User: The target is a putative IMPACT (Imprinted ancient) family translation regulator from Deinococcus, possibly just one domain of it.

Target sequence: MNLGTGGLVRAYGGTAAACLSAAPRTLVRPRQTLTVSVPFEHVGALYHLLGTLDTVRGEETYGAHGVTLGAQLYPEDAGAFTRHLLDATRGAAVIEHGRGGA

Starting nanobody, numbered sequentially: QVKLEESGGGLVQAGGSLRLSCAASGRTSDIHFDGWFRQTPGKERELVAAIKLRNGKMHYADSVKGRFTISRDNAKSTVYLQMNSLKPEDTAVYYCAALDLELGKLYWGPGTQVTVSS

Predicted complex (target, then binder):
Amino acid sequence: MNLGTGGLVRAYGGTAAACLSAAPRTLVRPRQTLTVSVPFEHVGALYHLLGTLDTVRGEETYGAHGVTLGAQLYPEDAGAFTRHLLDATRGAAVIEHGRGGA
Amino acid sequence: QVKLEESGGGLVQAGGSLRLSCAASGRTSDIHFDGWFRQTPGKERELVAAIKLRNGKMHYADSVKGRFTISRDNAKSTVYLQMNSLKPEDTAVYYCAALDLELGKLYWGPGTQVTVSS
């Protein structure tokens, strides 16, 4: 989702402390890593679904019948991604969860 | 949208060569890869070769490495498969494919028959 616009700023009557804490510039959230494999007939669905999310993708590897791809997603997206991909591929997708993201 | 059409298939004797072409129309700038697949009766369609648009990286099935070469002519929107040292096992319908990343869609051509006689 969108980063907040500087987070919550508490109003302080006459103190300088609020100014130093008021402007976070970037909120970094960890992603989790999924290793995803799909048959070639479902590669379009995989790429479409990843394109709807804020992801970091690794290099594809190809097999005779499909594509394997590493992807880093925010934890709140991973469950829905997994369900939607399994639905779109009629259960043919293979999804392995890794350790926490980089 | 994207239309793909293969040509260059036919009958050839073992040890011979063929060059397949895949002409594309309606391509967008966001094609992710182009590939060649083949299918024999009773088997699943399998990847033969792929080339990524962005970096030109190529992949080949083990069974064709050193014999087949994929290439692309961006000016003509055409992808080629040069097939040398053909074997009877290479007999199949060959399909080209393209992934349109912007639409999230994988496109296929109608296929071209390659028959390698012994």

Expert: No binder here has been made or tested; the structures and binding effects are all predictions.

User: The binder's His32, in CDR1, rests against the target's Tyr47 and hydrogen-bonds to it. What does His32Trp do?

Expert: The prediction is essentially unchanged, so the starting design remains the parent. The tryptophan lies against the target's Glu60 and hydrogen-bonds there instead, apparently trading one partner for another of similar worth.

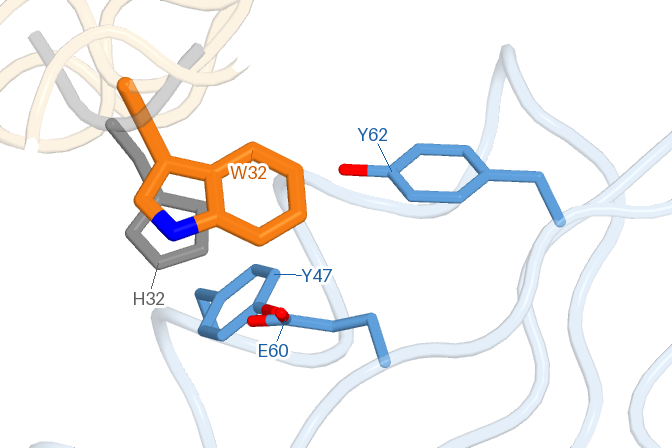
His32Trp near the target's Tyr47, Glu60 and Tyr62, with the old side chain gray, the new one orange and target residues blue. Here and below, any dashes link polar atoms that lie close in one sampled model; the text goes by what most predictions agree on, which may be fewer bonds.

User: Leu101, in CDR3, also touches the target's Tyr47. How does Leu101Glu fare?

Expert: It comes out level, and the leucine stays. The glutamate still reaches Tyr47 and forms a salt bridge with the target's Arg57, but sits near the target's Glu60. Attraction and repulsion may cancel.

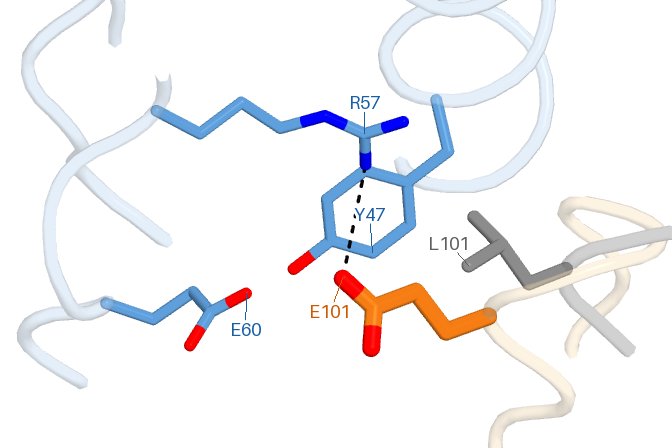
Leu101Glu with the target's Tyr47, Arg57 and Glu60.

User: What about Phe33Arg + His59Phe? Phe33 in CDR1 only grazes the target's Tyr62, while His59 in CDR2 leans on it.

Expert: The predicted effect is negative, and both mutations are dropped. No reliable binding arrangement emerges, so there are no new contacts to explain the loss or assign it to either mutation.

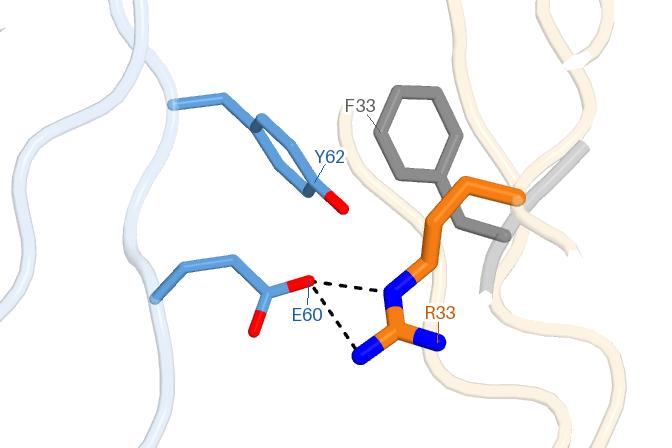
Phe33Arg with the target's Glu60 and Tyr62.

User: Leu99, in CDR3, sits against Val43 and Tyr47 on a target helix. What happens with Leu99Pro?

Expert: This variant falls behind in the prediction and is set aside. Its placement on the target is uncertain. Proline is shorter and restricts the backbone, so it may give up hydrophobic contact or distort the loop.

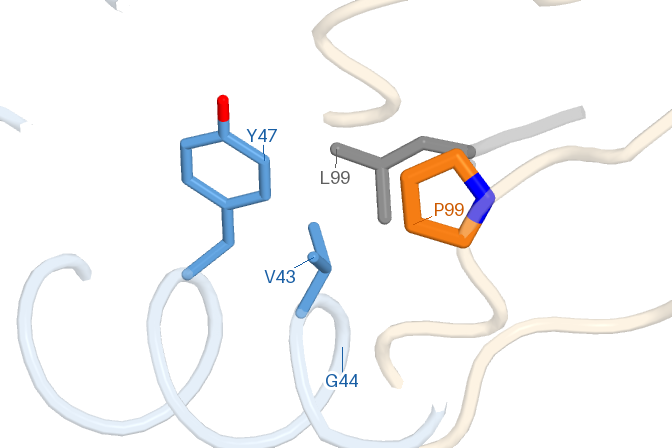
Leu99Pro with the target's Val43, Gly44 and Tyr47.

User: And His59Arg + Leu101Phe, replacing residues that touch the target's Tyr62 and Tyr47, respectively?

Expert: The pair has a negative predicted effect, so the parent stands. The complex cannot be modelled with confidence. Both replacements are larger and might crowd the tyrosines, but their effects cannot be separated.

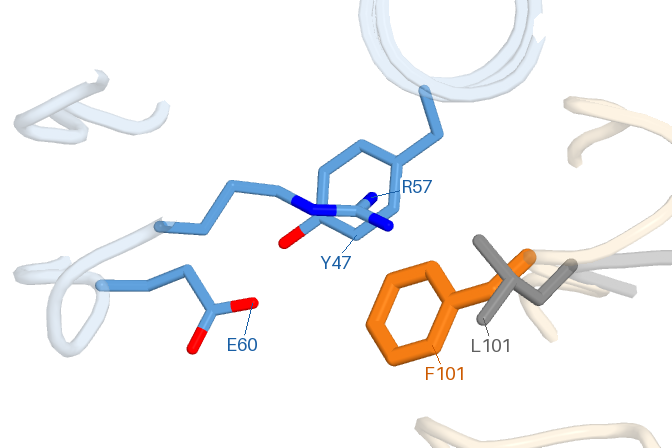
Leu101Phe, with the variant overlaid on the parent's pose, near the target's Tyr47, Arg57 and Glu60.

User: Back at Leu99, beside the target's Val43 and Tyr47, what does Leu99Phe do?

Expert: It comes out ahead in the prediction and becomes the parent. The binder shifts, with the new ring against the target's Phe40 and Val43. The binder's Phe33 now meets Phe40 too, and its Ala50 meets the target's Tyr62. Framework residues Phe37 and Leu47 leave Phe40, and Leu47 loses a backbone hydrogen bond to the target's Ala64. A broad nonpolar ring probably covers this hydrophobic patch better than leucine does.

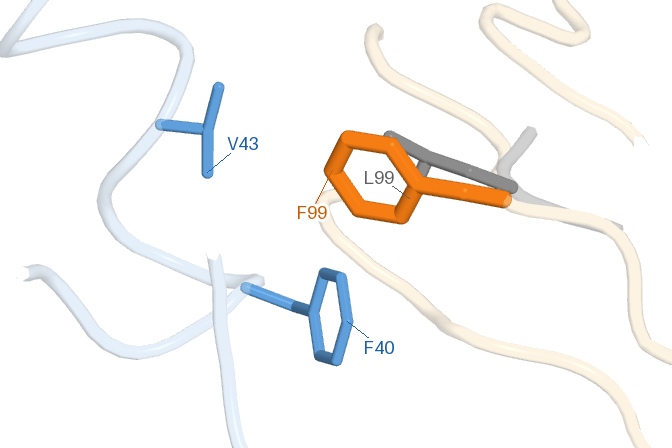
Leu99Phe, with the old binder overlaid on the new pose, near the target's Phe40 and Val43.

User: In this parent, Leu106 of CDR3 touches the target's Phe40. How does Leu106Met compare?

Expert: The variant comes out behind in the prediction, and leucine is retained. Methionine touches the same ring, while the binder's His32 no longer rests against the target's Tyr47. That loss may contribute, though the local contacts offer no explanation.

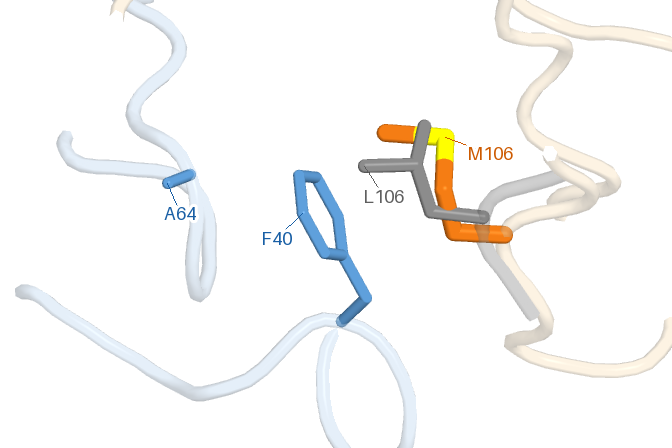
Leu106Met with the target's Phe40 and Ala64.

User: Lys52, in CDR2, forms a salt bridge with the target's Glu60, and Leu106 still meets the target's Phe40. What about Lys52Glu + Leu106Ile?

Expert: The predicted effect is strongly negative, and neither is kept. The binder finds no dependable position. Putting a negative charge beside Glu60 is a plausible cause, but the isoleucine could also be responsible.

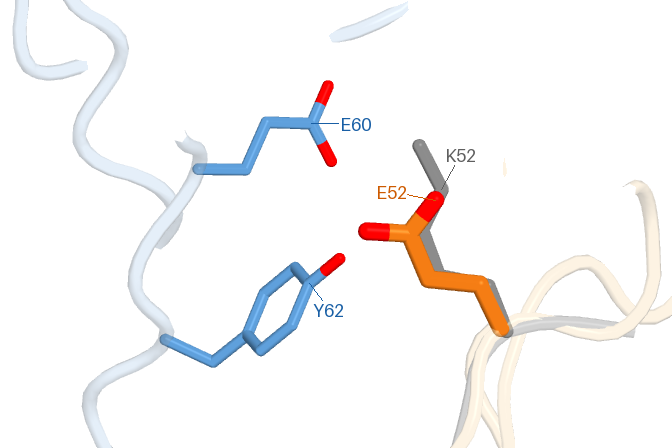
Lys52Glu, with the variant overlaid on the parent's pose, near the target's Glu60 and Tyr62.

User: What if that same salt-bridging lysine undergoes Lys52Asn alone?

Expert: The predicted effect is positive, making this the new parent. Asparagine hydrogen-bonds to both Glu60 and Tyr62 on a target strand, and the binder's framework Glu44 gains a hydrogen bond to the target's His65. A compact amide that engages both neighbors seems to suit this spot better than a flexible charged chain.

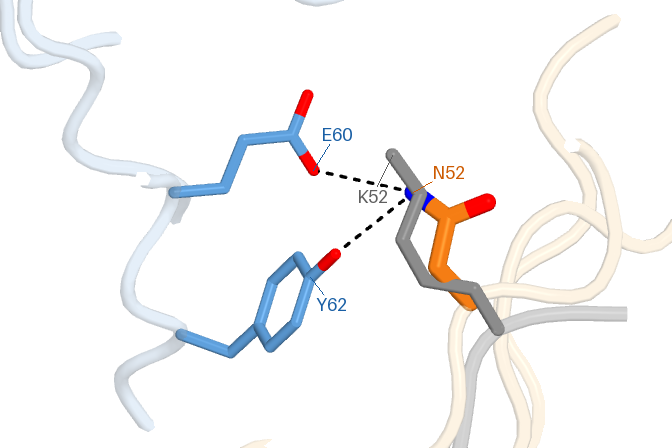
Lys52Asn with the target's Glu60 and Tyr62.

User: Gly104, in CDR3, makes a backbone hydrogen bond with the target's Glu41, and Leu106 lies against the target's Phe40. How does Gly104Tyr + Leu106Met do?

Expert: It finishes ahead in the prediction, and both mutations carry forward. The pose shifts, with Tyr104 lying across the target's Gly44, Tyr47 and His48, and Met106 on Phe40. The binder's Phe37 and Leu47 regain Phe40, and its Arg45 makes a backbone hydrogen bond to the target's His65. In exchange, Phe99 leaves Phe40, and the binder's His32 and His59 each lose a hydrogen bond.

Glycine leaves room on a helix face, and a ring may fill the space over Gly44 well. Leu106Met was unfavorable on an earlier parent, which hints at the tyrosine, but no variant isolates it.

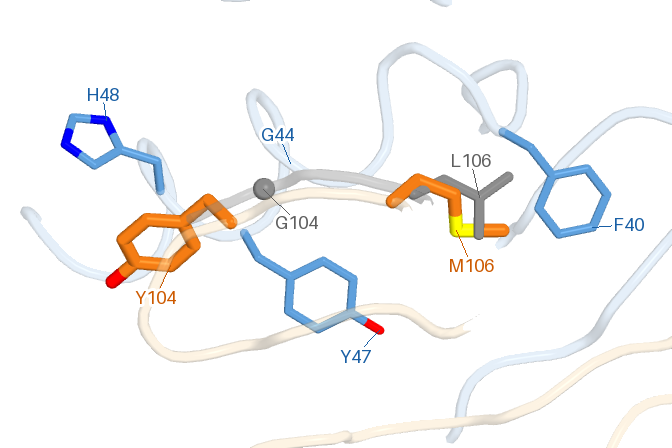
Gly104Tyr + Leu106Met, with the old binder overlaid on the new pose, near the target's Phe40, Gly44, Tyr47 and His48.

User: Phe99 now covers the target's Val43, Gly44 and Tyr47, and Leu101 touches Tyr47. What does Phe99Glu + Leu101Gln do?

Expert: This one lands far behind in the prediction and is discarded. No trustworthy complex is obtained. Polar groups would be costly to bury against this hydrophobic face. Position 101 tolerated glutamate earlier, so position 99 is the likelier cause, though that is an inference.

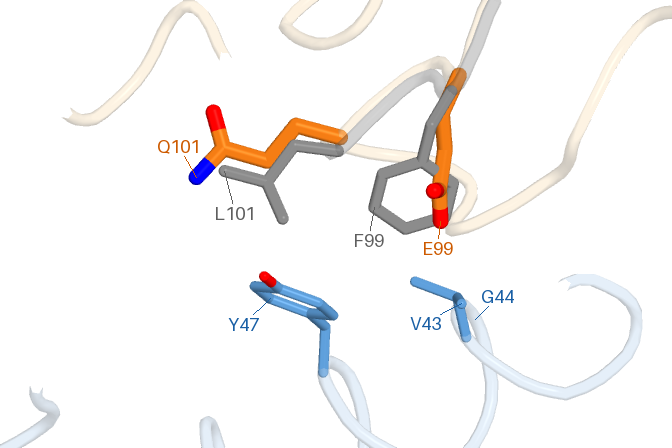
Phe99Glu + Leu101Gln, with the variant overlaid on the parent's pose, near the target's Val43, Gly44 and Tyr47.

User: And Phe99His alone, replacing the ring on those same three helix residues?

Expert: Its predicted effect is heavily negative, so phenylalanine stays. The binder moves, and histidine touches the target's Phe40 and Val43 while hydrogen-bonding to the Phe40 backbone. The binder's Leu47 loses the target's Phe40 and Gly63, and its Arg45 loses the bond to His65. A smaller, polar ring seems a poor substitute here, even with a new hydrogen bond.

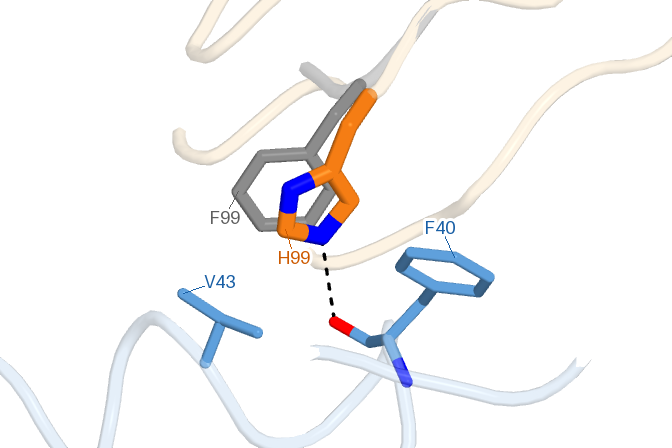
Phe99His, with the old binder overlaid on the new pose, near the target's Phe40 and Val43.

User: Asn52 hydrogen-bonds to the target's Glu60 and Tyr62. What happens with Asn52Ser?

Expert: The variant trails far behind in the prediction, and asparagine is kept. Serine hardly reaches either residue, and the binder's Glu44 and Arg45 lose their hold on the target's His65. It is probably too short to make the bonds that steady this side of the interface.

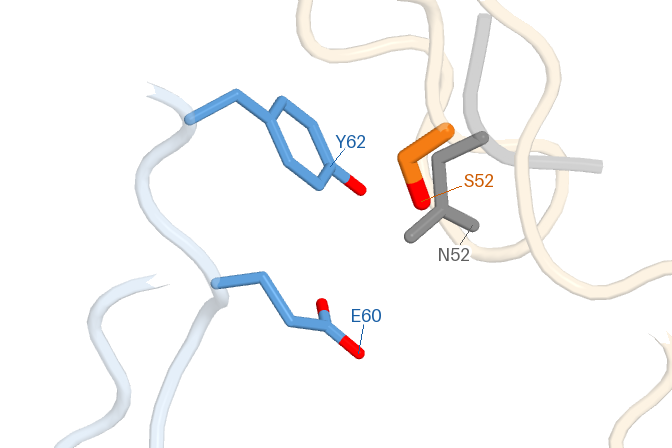
Asn52Ser with the target's Glu60 and Tyr62.

User: Arg54, in CDR2, has no lasting contact with the target. Does Arg54Tyr change anything?

Expert: The predicted effect is neutral, leaving the parent as it is. Tyrosine finds no stable partner either, which probably explains the lack of change.

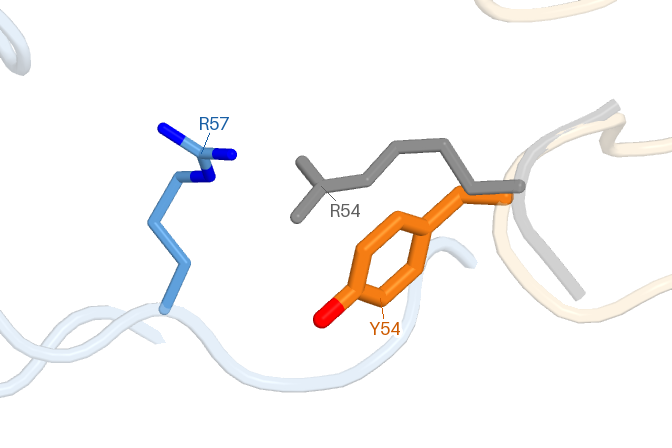
Arg54Tyr with the target's Arg57.

User: The binder's His59 rests on the target's Tyr62 and hydrogen-bonds to its backbone. How about His59Tyr?

Expert: The two come out about even in the prediction, and histidine remains. Tyrosine touches the target's Tyr62 and Gly63 but lacks the hydrogen bond, so extra surface may simply offset that loss.

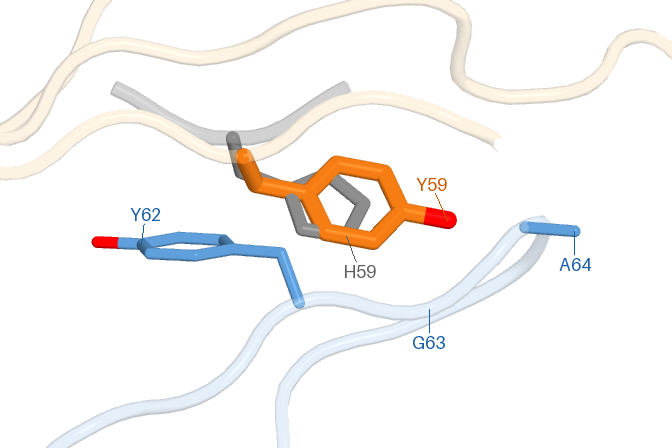
His59Tyr with the target's Tyr62, Gly63 and Ala64.

User: Arg54 still has no steady partner. What does Arg54Glu do?

Expert: It comes out ahead in the prediction and is adopted. Glutamate forms a salt bridge with the target's Arg57, and the binder's Phe33 gains contact with the target's Val43. The target's Glu60 is close, but here the attraction seems to outweigh the repulsion. Since tyrosine made no difference, adding the negative charge probably matters more than removing the positive one.

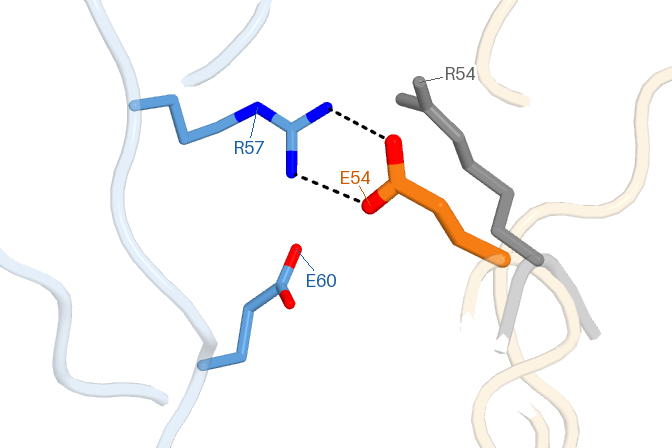
Arg54Glu with the target's Arg57 and Glu60.

User: Which design is best overall, and what does this target want?

Expert: The best carries Lys52Asn + Arg54Glu + Leu99Phe + Gly104Tyr + Leu106Met. It comes out far ahead of the start in the prediction, with a confidently modelled interface.

Final sequence: QVKLEESGGGLVQAGGSLRLSCAASGRTSDIHFDGWFRQTPGKERELVAAINLENGKMHYADSVKGRFTISRDNAKSTVYLQMNSLKPEDTAVYYCAAFDLELYKMYWGPGTQVTVSS

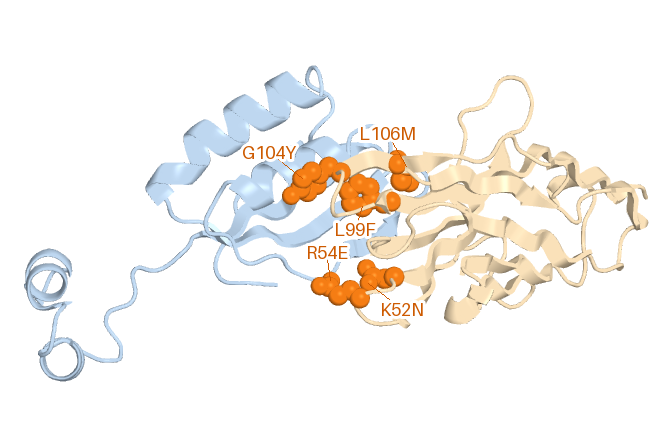
The whole final complex, with the target pale blue, the binder pale orange and side chains that differ from the start as orange spheres.

The predictions favor nonpolar and aromatic cover for the target's Phe40 and its helix face at Val43, Gly44, Tyr47 and His48. Phenylalanine suits binder position 99 best of those tried. Tyr104 extends the cover, although its gain comes only together with Met106. The binder's Phe33, Phe37 and Leu47 help surround Phe40, while its Glu44 and Arg45 hold the target's His65.

Around the target's Arg57, Glu60 and Tyr62, they favor well-placed polar groups: asparagine at binder position 52 for its hydrogen bonds, and glutamate at 54 for a salt bridge. Binder positions 32, 59 and 101 each tolerate a single replacement without gaining from it.

They argue against proline or polar side chains at binder position 99, against a side chain as short as serine at 52, and, less certainly, against a negative charge at 52 beside the target's Glu60.